# Reading an antibody interface on a DUF29 protein, swap by swap

A lysine projected from a helix of the target into the antibody's light chain, where a salt bridge, a hydrogen bond and two packing side chains surrounded it. The target was a DUF29 domain-containing protein from Cyanophyceae, and the binder was an antibody Fv. All structures and binding outcomes here were predicted by computer, not measured.

Target sequence: MGNEKKFRVASFLQQIIRHALLLQFWTREREYNQSHWESELVNFQDQLNTYLTASLRKYLEQEFDNIYQKAIRYVRKKTKNQVTFPNTCPYSLEELLDPNWLPPYE

Starting Fv: VH: EVQLVQSGAEVKKPGSSVKVSCKASGYIFRNSIISWVRQAPGQGLEWMGEIVLISDKAYYAQKFQGRVTITADESTSTAYMELSSLRSEDTAVYYCARYPIFKPSPPYWGQGTLVTVSS VL: NFMLTQPHSVSESPGKTVTISCTRSSGSIGSAIVQWYQQRPGSAPTTVIYRNNERPSGVPDRFSGSIDSSSNSASLTISGLKTEDEADYYCQSSDYLLSTDVFGGGTKLTVL

Here is the predicted structure of the unmutated complex.
Amino acid sequence: MGNEKKFRVASFLQQIIRHALLLQFWTREREYNQSHWESELVNFQDQLNTYLTASLRKYLEQEFDNIYQKAIRYVRKKTKNQVTFPNTCPYSLEELLDPNWLPPYE
Amino acid sequence: EVQLVQSGAEVKKPGSSVKVSCKASGYIFRNSIISWVRQAPGQGLEWMGEIVLISDKAYYAQKFQGRVTITADESTSTAYMELSSLRSEDTAVYYCARYPIFKPSPPYWGQGTLVTVSS
Amino acid sequence: NFMLTQPHSVSESPGKTVTISCTRSSGSIGSAIVQWYQQRPGSAPTTVIYRNNERPSGVPDRFSGSIDSSSNSASLTISGLKTEDEADYYCQSSDYLLSTDVFGGGTKLTVL
């Protein structure tokens, strides 16, 4: 089987959420990484939008909570549980898919 | 307000092509997915394919792959569906429908375009 | 790929309740979002249910959608039937693997 587009868009969305969470909540490391994490965020948004279709947009809507739980598991481990992240996604799918959007800092 | 206005009815001979237009207004055209759905007389709805405007990529149902081409012109806010090698069973009403890319919204449908293929 | 099977026709009296089924042939009905469209004679389709059970603005709350995993089906329920509800109804789901949409065969609702 070749690469499935739905797994690619889910992976890209997870990456978008990971970087948004790090930008918003890992303030100490943001001082050193902000420009890098912002460019990664935009890169994954651009990649996701390359594959997005009406059906895959609906797929992301359906899987949104599951994708967030995977992202939060990753960022909790990456920060060694020293950063508190929301248990439910603080961002809308509209925000996450918009390449002009950044999470709130401060 | 969102509006989708399609081109007028057409009568075609077998073996020819048809190109149906779908002109959009009331939103940023680039933030759209335009889908094409047809309905033969007395039959149900059949998805043909779509174009995603921000990537300029078209996707097709397997049944129509090789015969259908979906395009868009941002300068006129118009999407097009071209179906080639027409047969009598391609007689149908052809609809465009718009999905906003960044919002979970129901689609809005154009009024439909009757294409009649007669020998 | 899969098929969505609907009854060819249903009928019911004004004021009563009707349920239109939409059964998925393979894979789980719950694996993809189901939407419902109403098409009156001579008109383009309009959306009456999206995201399984949500109503667009302007659609009366007597329209409702549901998913039943035990019968592998979705349902459109219309209560308090009115003569204006007489139309064809289509369910729609997606094949996320193929990035395609799939429509049911349609159900003609007659309000007697």
């Amino acid at each position: 089987m070749g690469n499935e587009k739905k797994f690619r868009v889910a992976s890209f969305l997870q990456q978008i959420i990971r970087h948004a969470l790090l930008l918003q909540f890992w303030t100490r490391e943001r001082e050193y990484n902000q420009s890098h994490w912002e460019s990664e965020l935009v890169n994954f948004q651009d990649q996701l939008n390359t594959y997005l279709t009406a059906s895959l947009r609906k797929y992301l809507e359906q899987e949104f909570d599951n994708i967030y739980q995977k992202a939060i598991r990753y960022v909790r481990k990456k920060t060694k549980n020293q950063v508190t992240f929301p248990n439910t996604c603080p961002y809308s799918l509209e925000e996450l898919l918009d390449p002009n959007w950044l999470p709130p800092y401060e | 307000e969102v509006q989708l206005v399609q081109s007028g009815a057409e009568v075609k001979k077998p073996g020819s092509s048809v190109k149906v237009s779908c002109k959009a207004s009331g939103y940023i055209f680039r933030n759209s997915i335009i889908s094409w759905v047809r309905q033969a007389p007395g039959q149900g709805l059949e998805w043909m394919g779509e174009i995603v405007l921000i990537s300029d990529k078209a996707y097709y149902a397997q049944k129509f792959q090789g015969r259908v081409t979906i395009t868009a012109d941002e300068s006129t806010s118009t999407a097009y569906m071209e179906l080639s090698s027409l047969r009598s069973e391609d007689t149908a009403v052809y609809y465009c429908a718009r999905y906003p890319i960044f919002k979970p919204s129901p689609p809005y449908w154009g009024q439909g375009t009757l294409v009649t293929v007669s020998s | 790929n899969f098929m969505l099977t609907q009854p060819h026709s249903v009928s019911e009296s004004p004021g009563k309740t009707v349920t239109i089924s939409c059964t998925r042939s393979s894979g789980s009905i719950g694996s993809a979002i189901v939407q419902w469209y109403q098409q009156r004679p001579g008109s383009a389709p309009t959306t009456v249910i999206y995201r399984n059970n949500e109503r667009p603005s302007g659609v009366p709350d007597r329209f409702s959608g549901s998913i039943d995993s035990s019968s592998n089906s979705a349902s459109l329920t219309i209560s308090g039937l009115k003569t204006e509800d007489e139309a064809d109804y289509y369910c729609q789901s997606s094949d996320y693997l193929l990035s395609t949409d799939v429509f049911g065969g349609g159900t003609k609702l007659t309000v007697l």

Numbering runs sequentially along each chain, without an antibody scheme. That lysine was target Lys58, and binder residues are marked heavy or light. Each variant was compared with its parent, the best design up to that point.

## 1. Heavy Lys103

Serine went in place of heavy Lys103, which lay against target Glu94. For this variant, we'd expect stronger binding than the parent's, and it became the new parent. Serine only grazed target Arg57 and Glu94, but light Arg51 gained a salt bridge to that glutamate, despite nearing the like-charged target Arg57. Removing the lysine may have made room for this pairing.

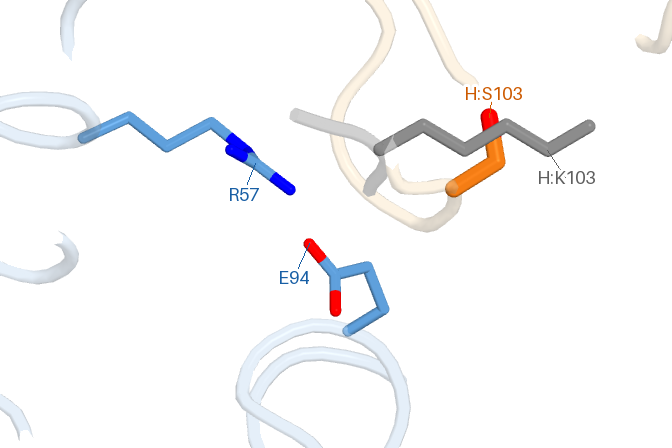
Serine (orange) in place of heavy Lys103 (gray), with target Arg57 and Glu94 in blue. The close-ups each come from a single predicted structure, whose polar contacts are dashed; only those that persist from model to model count as bonds in the text.

## 2. Light Gly30

Proline went in place of light Gly30, whose backbone hydrogen-bonded to target Gln62. The swap seemed to leave predicted complex formation unaffected, so the parent stayed. The bond persisted, presumably because it needed no particular side chain.

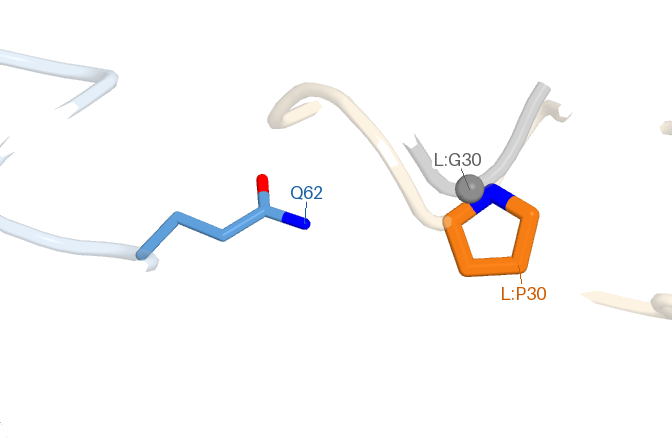
Proline in place of light Gly30, beside target Gln62.

## 3. Heavy Ile101

This variant had proline in place of heavy Ile101, a CDR-H3 residue whose backbone bonded to target Arg57. The swap was a large setback for predicted binding and was dropped. No reliable complex emerged. Proline restricts the backbone and lacks an amide hydrogen, so it may have disturbed the loop.

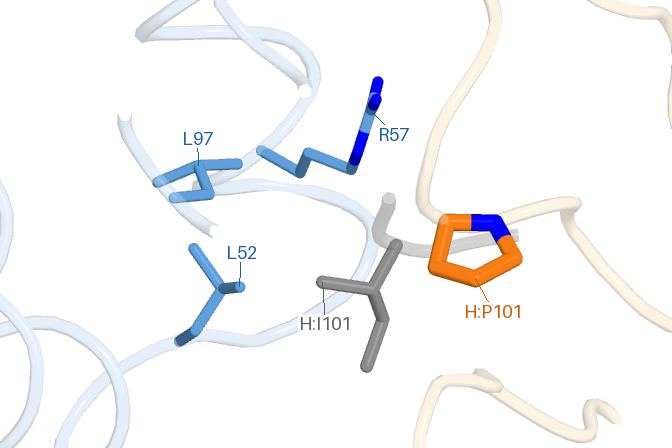
Proline in place of heavy Ile101, overlaid on the parent's pose near target Leu52, Arg57 and Leu97.

## 4. Light Asp101

Proline went in place of light Asp101, the salt-bridge partner of target Lys58. Carrying it, the Fv was predicted to be a far weaker binder, and the parent was kept. Its placement on the target was uncertain. Lost charge, a distorted loop or both could have been responsible.

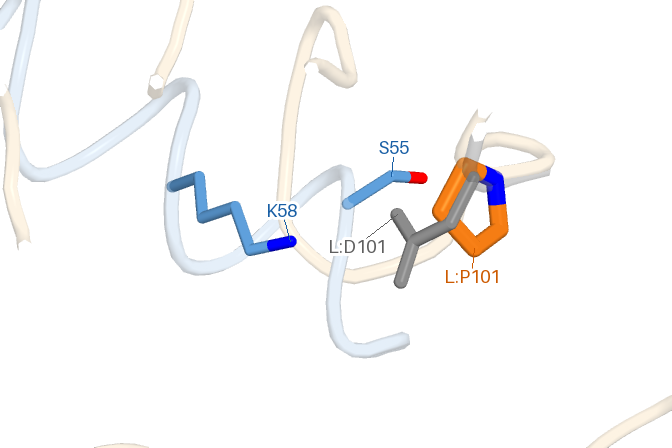
Proline in place of light Asp101, overlaid on the parent's pose near target Ser55 and Lys58.

## 5. Heavy Phe102

Valine went in place of heavy Phe102, whose ring rested on target Leu97, Asp98 and Pro99. Judged against the parent, the swap conferred greatly diminished predicted binding and was discarded. The complex could not be modelled with confidence, but valine was plausibly too small to cover this patch.

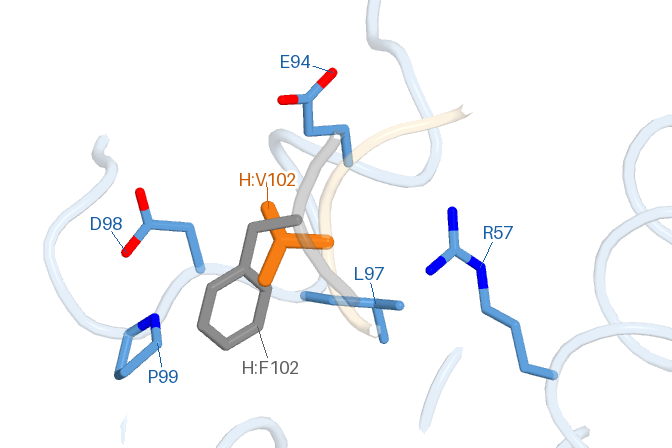
Valine in place of heavy Phe102, with target Leu97, Asp98 and Pro99.

## 6. Light Ser99

This variant carried asparagine in place of light Ser99, which touched target Thr53. We'd expect its binding to be on par with the parent's, so serine stayed. Asparagine hydrogen-bonded to target Thr53 and Ser55, while light Ser94 lost its bond to target Lys58. Gain and loss may have cancelled.

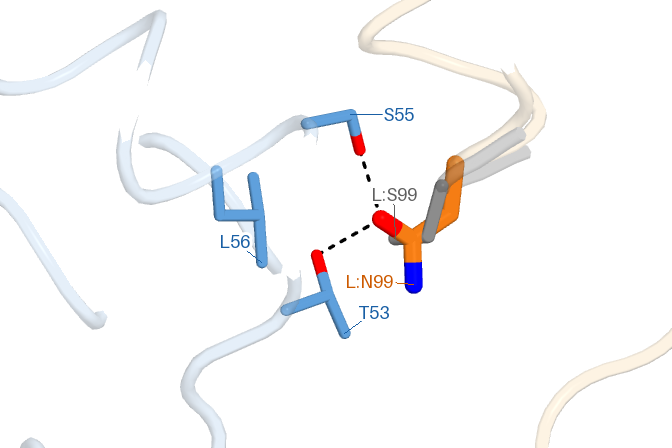
Asparagine in place of light Ser99, with target Thr53, Ser55 and Leu56.

## 7. Heavy Ile101 and Ser103, light Gln92

Tyrosine went in place of heavy Ile101, asparagine in place of heavy Ser103, and tryptophan in place of light Gln92. The isoleucine's backbone had bonded to target Arg57, the serine had grazed target Arg57 and Glu94, and the glutamine had just reached target Lys58. Together, the swaps seemed to strongly disfavor modelled complex formation, and none was kept. No dependable structure resulted. Added bulk may have crowded the interface, though no single swap could be blamed.

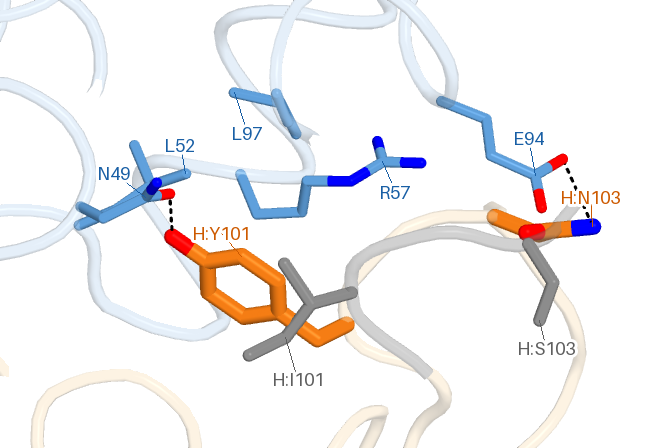
Tyrosine and asparagine in place of heavy Ile101 and Ser103, near target Arg57 and Glu94.

## 8. Heavy Phe102, light Arg51 and Leu97

Leucine went in place of heavy Phe102, which covered target Leu97 through Pro99. Serine replaced light Arg51, salt-bridged to target Glu61 and Glu94, and valine replaced light Leu97, which touched target Gly2 and Asn3. The set was a major setback for predicted binding and was dropped. The binding geometry was unresolved, but losing the ring and the salt bridges could each have contributed.

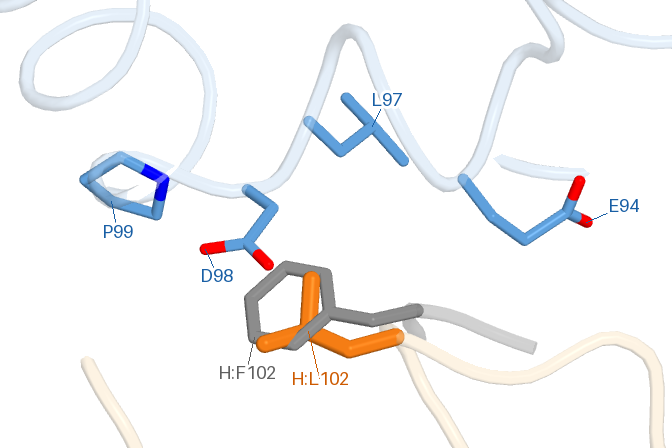
Leucine in place of heavy Phe102, with target Glu94, Leu97, Asp98 and Pro99.

## 9. Heavy Lys57

Asparagine went in place of heavy Lys57, which hydrogen-bonded to the backbone of target Thr50. By prediction, this was probably no different a binder from the parent, which was retained. Asparagine made the same bond, suggesting that the charge was dispensable. A new backbone bond from light Ala32 to target Gln62 brought no evident benefit.

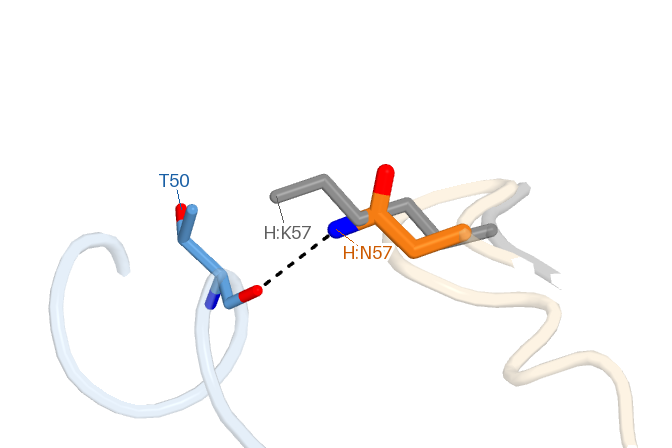
Asparagine in place of heavy Lys57, beside target Thr50.

## 10. Heavy Val52

Asparagine went in place of heavy Val52, which only brushed target Leu52 and Thr53. The swap conferred greatly improved predicted binding and was carried forward. Asparagine hydrogen-bonded to the backbone of target Asn49 and Leu52. Heavy Glu50 settled against target Thr53, and heavy Ser55 against target Thr50. Meanwhile, heavy Lys57 lost its bond, and light Arg51 lost both its bridge to target Glu61 and its closeness to target Arg57. The gain likely came from an amide satisfying backbone groups that valine could not.

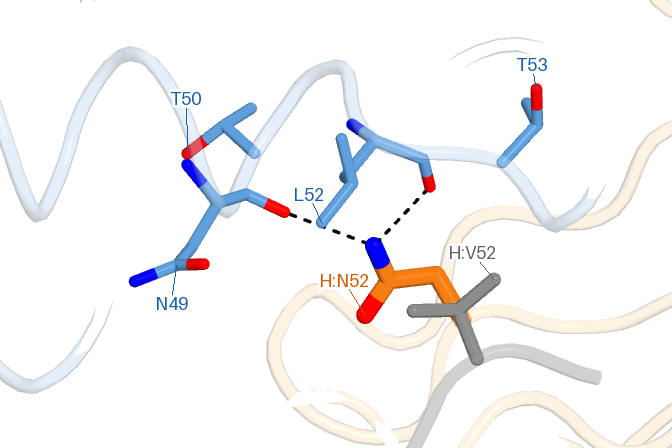
Asparagine in place of heavy Val52, with target Asn49, Thr50, Leu52 and Thr53.

## 11. Light Asp101

Glutamate went in place of light Asp101, which paired with target Lys58. We'd expect this variant to bind more strongly, and it became the parent. Glutamate kept the salt bridge and added a hydrogen bond to the backbone of target Ser55. Its extra methylene probably supplied the reach.

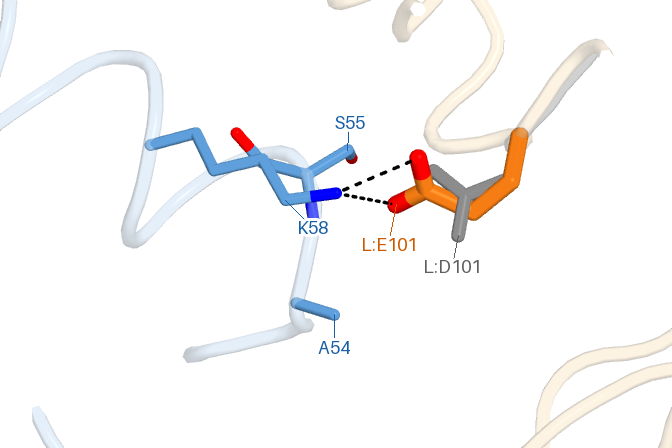
Glutamate in place of light Asp101, with target Ala54, Ser55 and Lys58.

## 12. Heavy Ser55, Tyr59 and Ser103

The heavy chain took asparagine in place of Ser55, histidine in place of Tyr59, and lysine in place of Ser103. The old residues had, respectively, bonded to target Thr50, leaned on target Thr53 and made a backbone bond to target Arg57. The trio seemed to sharply disfavor predicted complex formation and was discarded. Those contacts survived, but lysine now lay against target Glu94, heavy Pro104 lost that contact, and heavy Pro100 lost a backbone bond to target Arg57. A cost from lysine would fit variant 1, although the other swaps may have contributed.

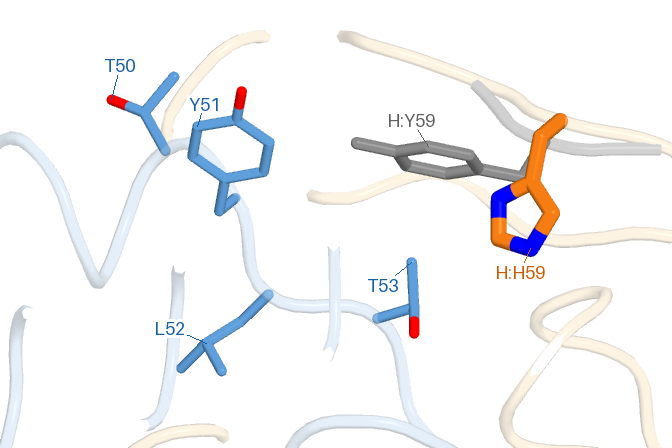
Histidine in place of heavy Tyr59, with target Thr50 through Thr53.

## 13. Heavy Tyr99, light Ile33 and Leu97

Leucine went in place of both heavy Tyr99, which touched target Ala54, and light Ile33, which met target Lys58 and Gln62. Aspartate replaced light Leu97, which lay against target Gly2 and Asn3. The combination was an improvement for predicted binding, and all three swaps were kept. Both leucines preserved the earlier contacts, while aspartate touched target Asn3 and salt-bridged to target Lys6. Light Gln35 and Glu101 gained packing, though heavy Pro100 and light Ser94 lost hydrogen bonds. The new charge pair may have helped, but it was never tested alone.

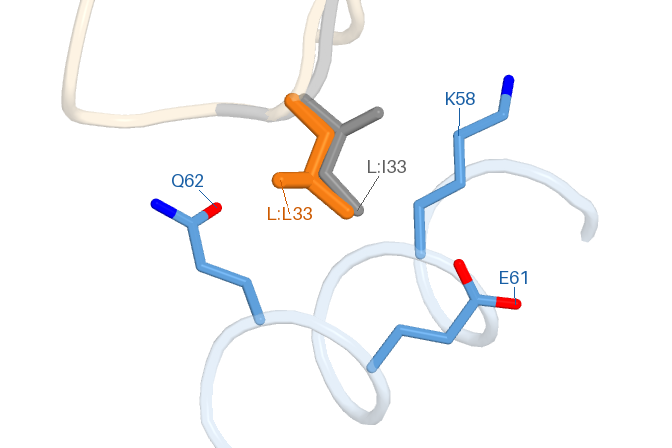
Leucine in place of light Ile33, with target Lys58, Glu61 and Gln62.

## 14. Heavy Ile33, Glu50 and Pro104

Leucine went in place of heavy Ile33 and Glu50, both in contact with target Thr53 and Ala54. Arginine replaced heavy Pro104, which rested on target Glu94. So changed, the Fv was expected to be a much weaker binder, and the parent stayed. No trustworthy pose was found. Possible causes included losing the glutamate's bond to the backbone of target Ala54 and loosening CDR-H3.

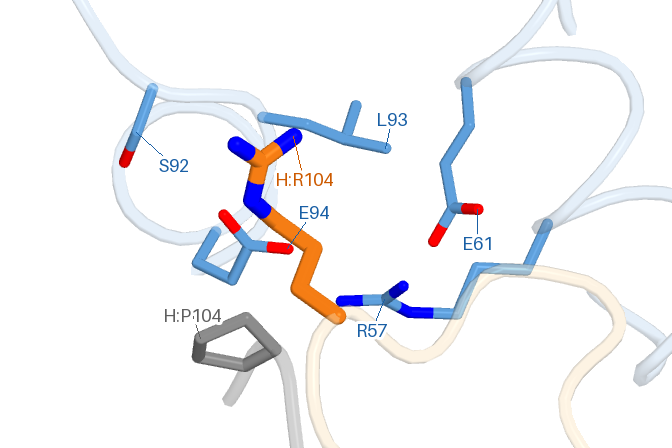
Arginine in place of heavy Pro104, overlaid on the parent's pose near target Arg57, Glu61 and Glu94.

## 15. Heavy Ser103, light Gln35 and Asp95

Threonine went in place of heavy Ser103, backbone-bonded to target Arg57, and of light Asp95, which skimmed target Ser55. Tyrosine replaced light Gln35, which touched target Lys58. These swaps conferred greatly diminished computed binding and were dropped. Tyrosine kept its contact, but neither threonine engaged the target firmly. Light Leu33 lost its bond to target Gln62, light Asp97 its salt bridge, and light Glu101 its packing on target Ser55. The light-chain loops may have shifted, though which swap mattered was unclear.

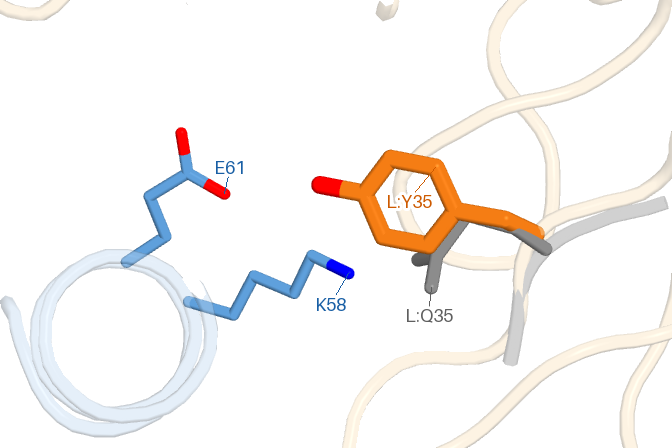
Tyrosine in place of light Gln35, with target Lys58 and Glu61.

## What the target wanted

The best design carried heavy Asn52, Leu99 and Ser103 with light Leu33, Asp97 and Glu101, and was predicted to bind far better than the start.

Final Fv: VH: EVQLVQSGAEVKKPGSSVKVSCKASGYIFRNSIISWVRQAPGQGLEWMGEINLISDKAYYAQKFQGRVTITADESTSTAYMELSSLRSEDTAVYYCARLPIFSPSPPYWGQGTLVTVSS VL: NFMLTQPHSVSESPGKTVTISCTRSSGSIGSALVQWYQQRPGSAPTTVIYRNNERPSGVPDRFSGSIDSSSNSASLTISGLKTEDEADYYCQSSDYDLSTEVFGGGTKLTVL

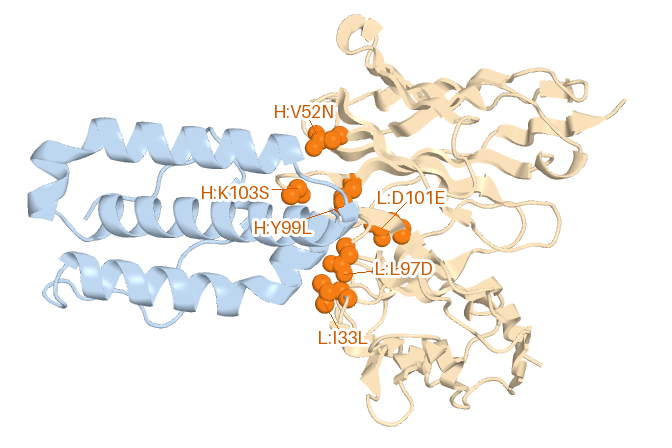
The final complex, with the target pale blue, the binder pale orange and side chains changed from the start as orange spheres.

The predictions favored hydrogen bonds to the target backbone from Asn49 to Ser55, most clearly from asparagine at heavy 52, alongside heavy Glu50 and Ser55. Target Lys58 was best served by an acid at light 101, preferably glutamate, with light Leu33 and Tyr96 packed around it. In CDR-H3, they favored phenylalanine at heavy 102 over target Leu97 through Pro99, a small serine at heavy 103, and a backbone able to bond to target Arg57. An acid at light 97 facing target Lys6 was supported only as part of a combination.

They disfavored proline at position 101 of either chain, a smaller aliphatic residue at heavy 102, and lysine at heavy 103. Bulky aromatics at light 35 or 92, near target Lys58, were also suspect, although they appeared only alongside other swaps.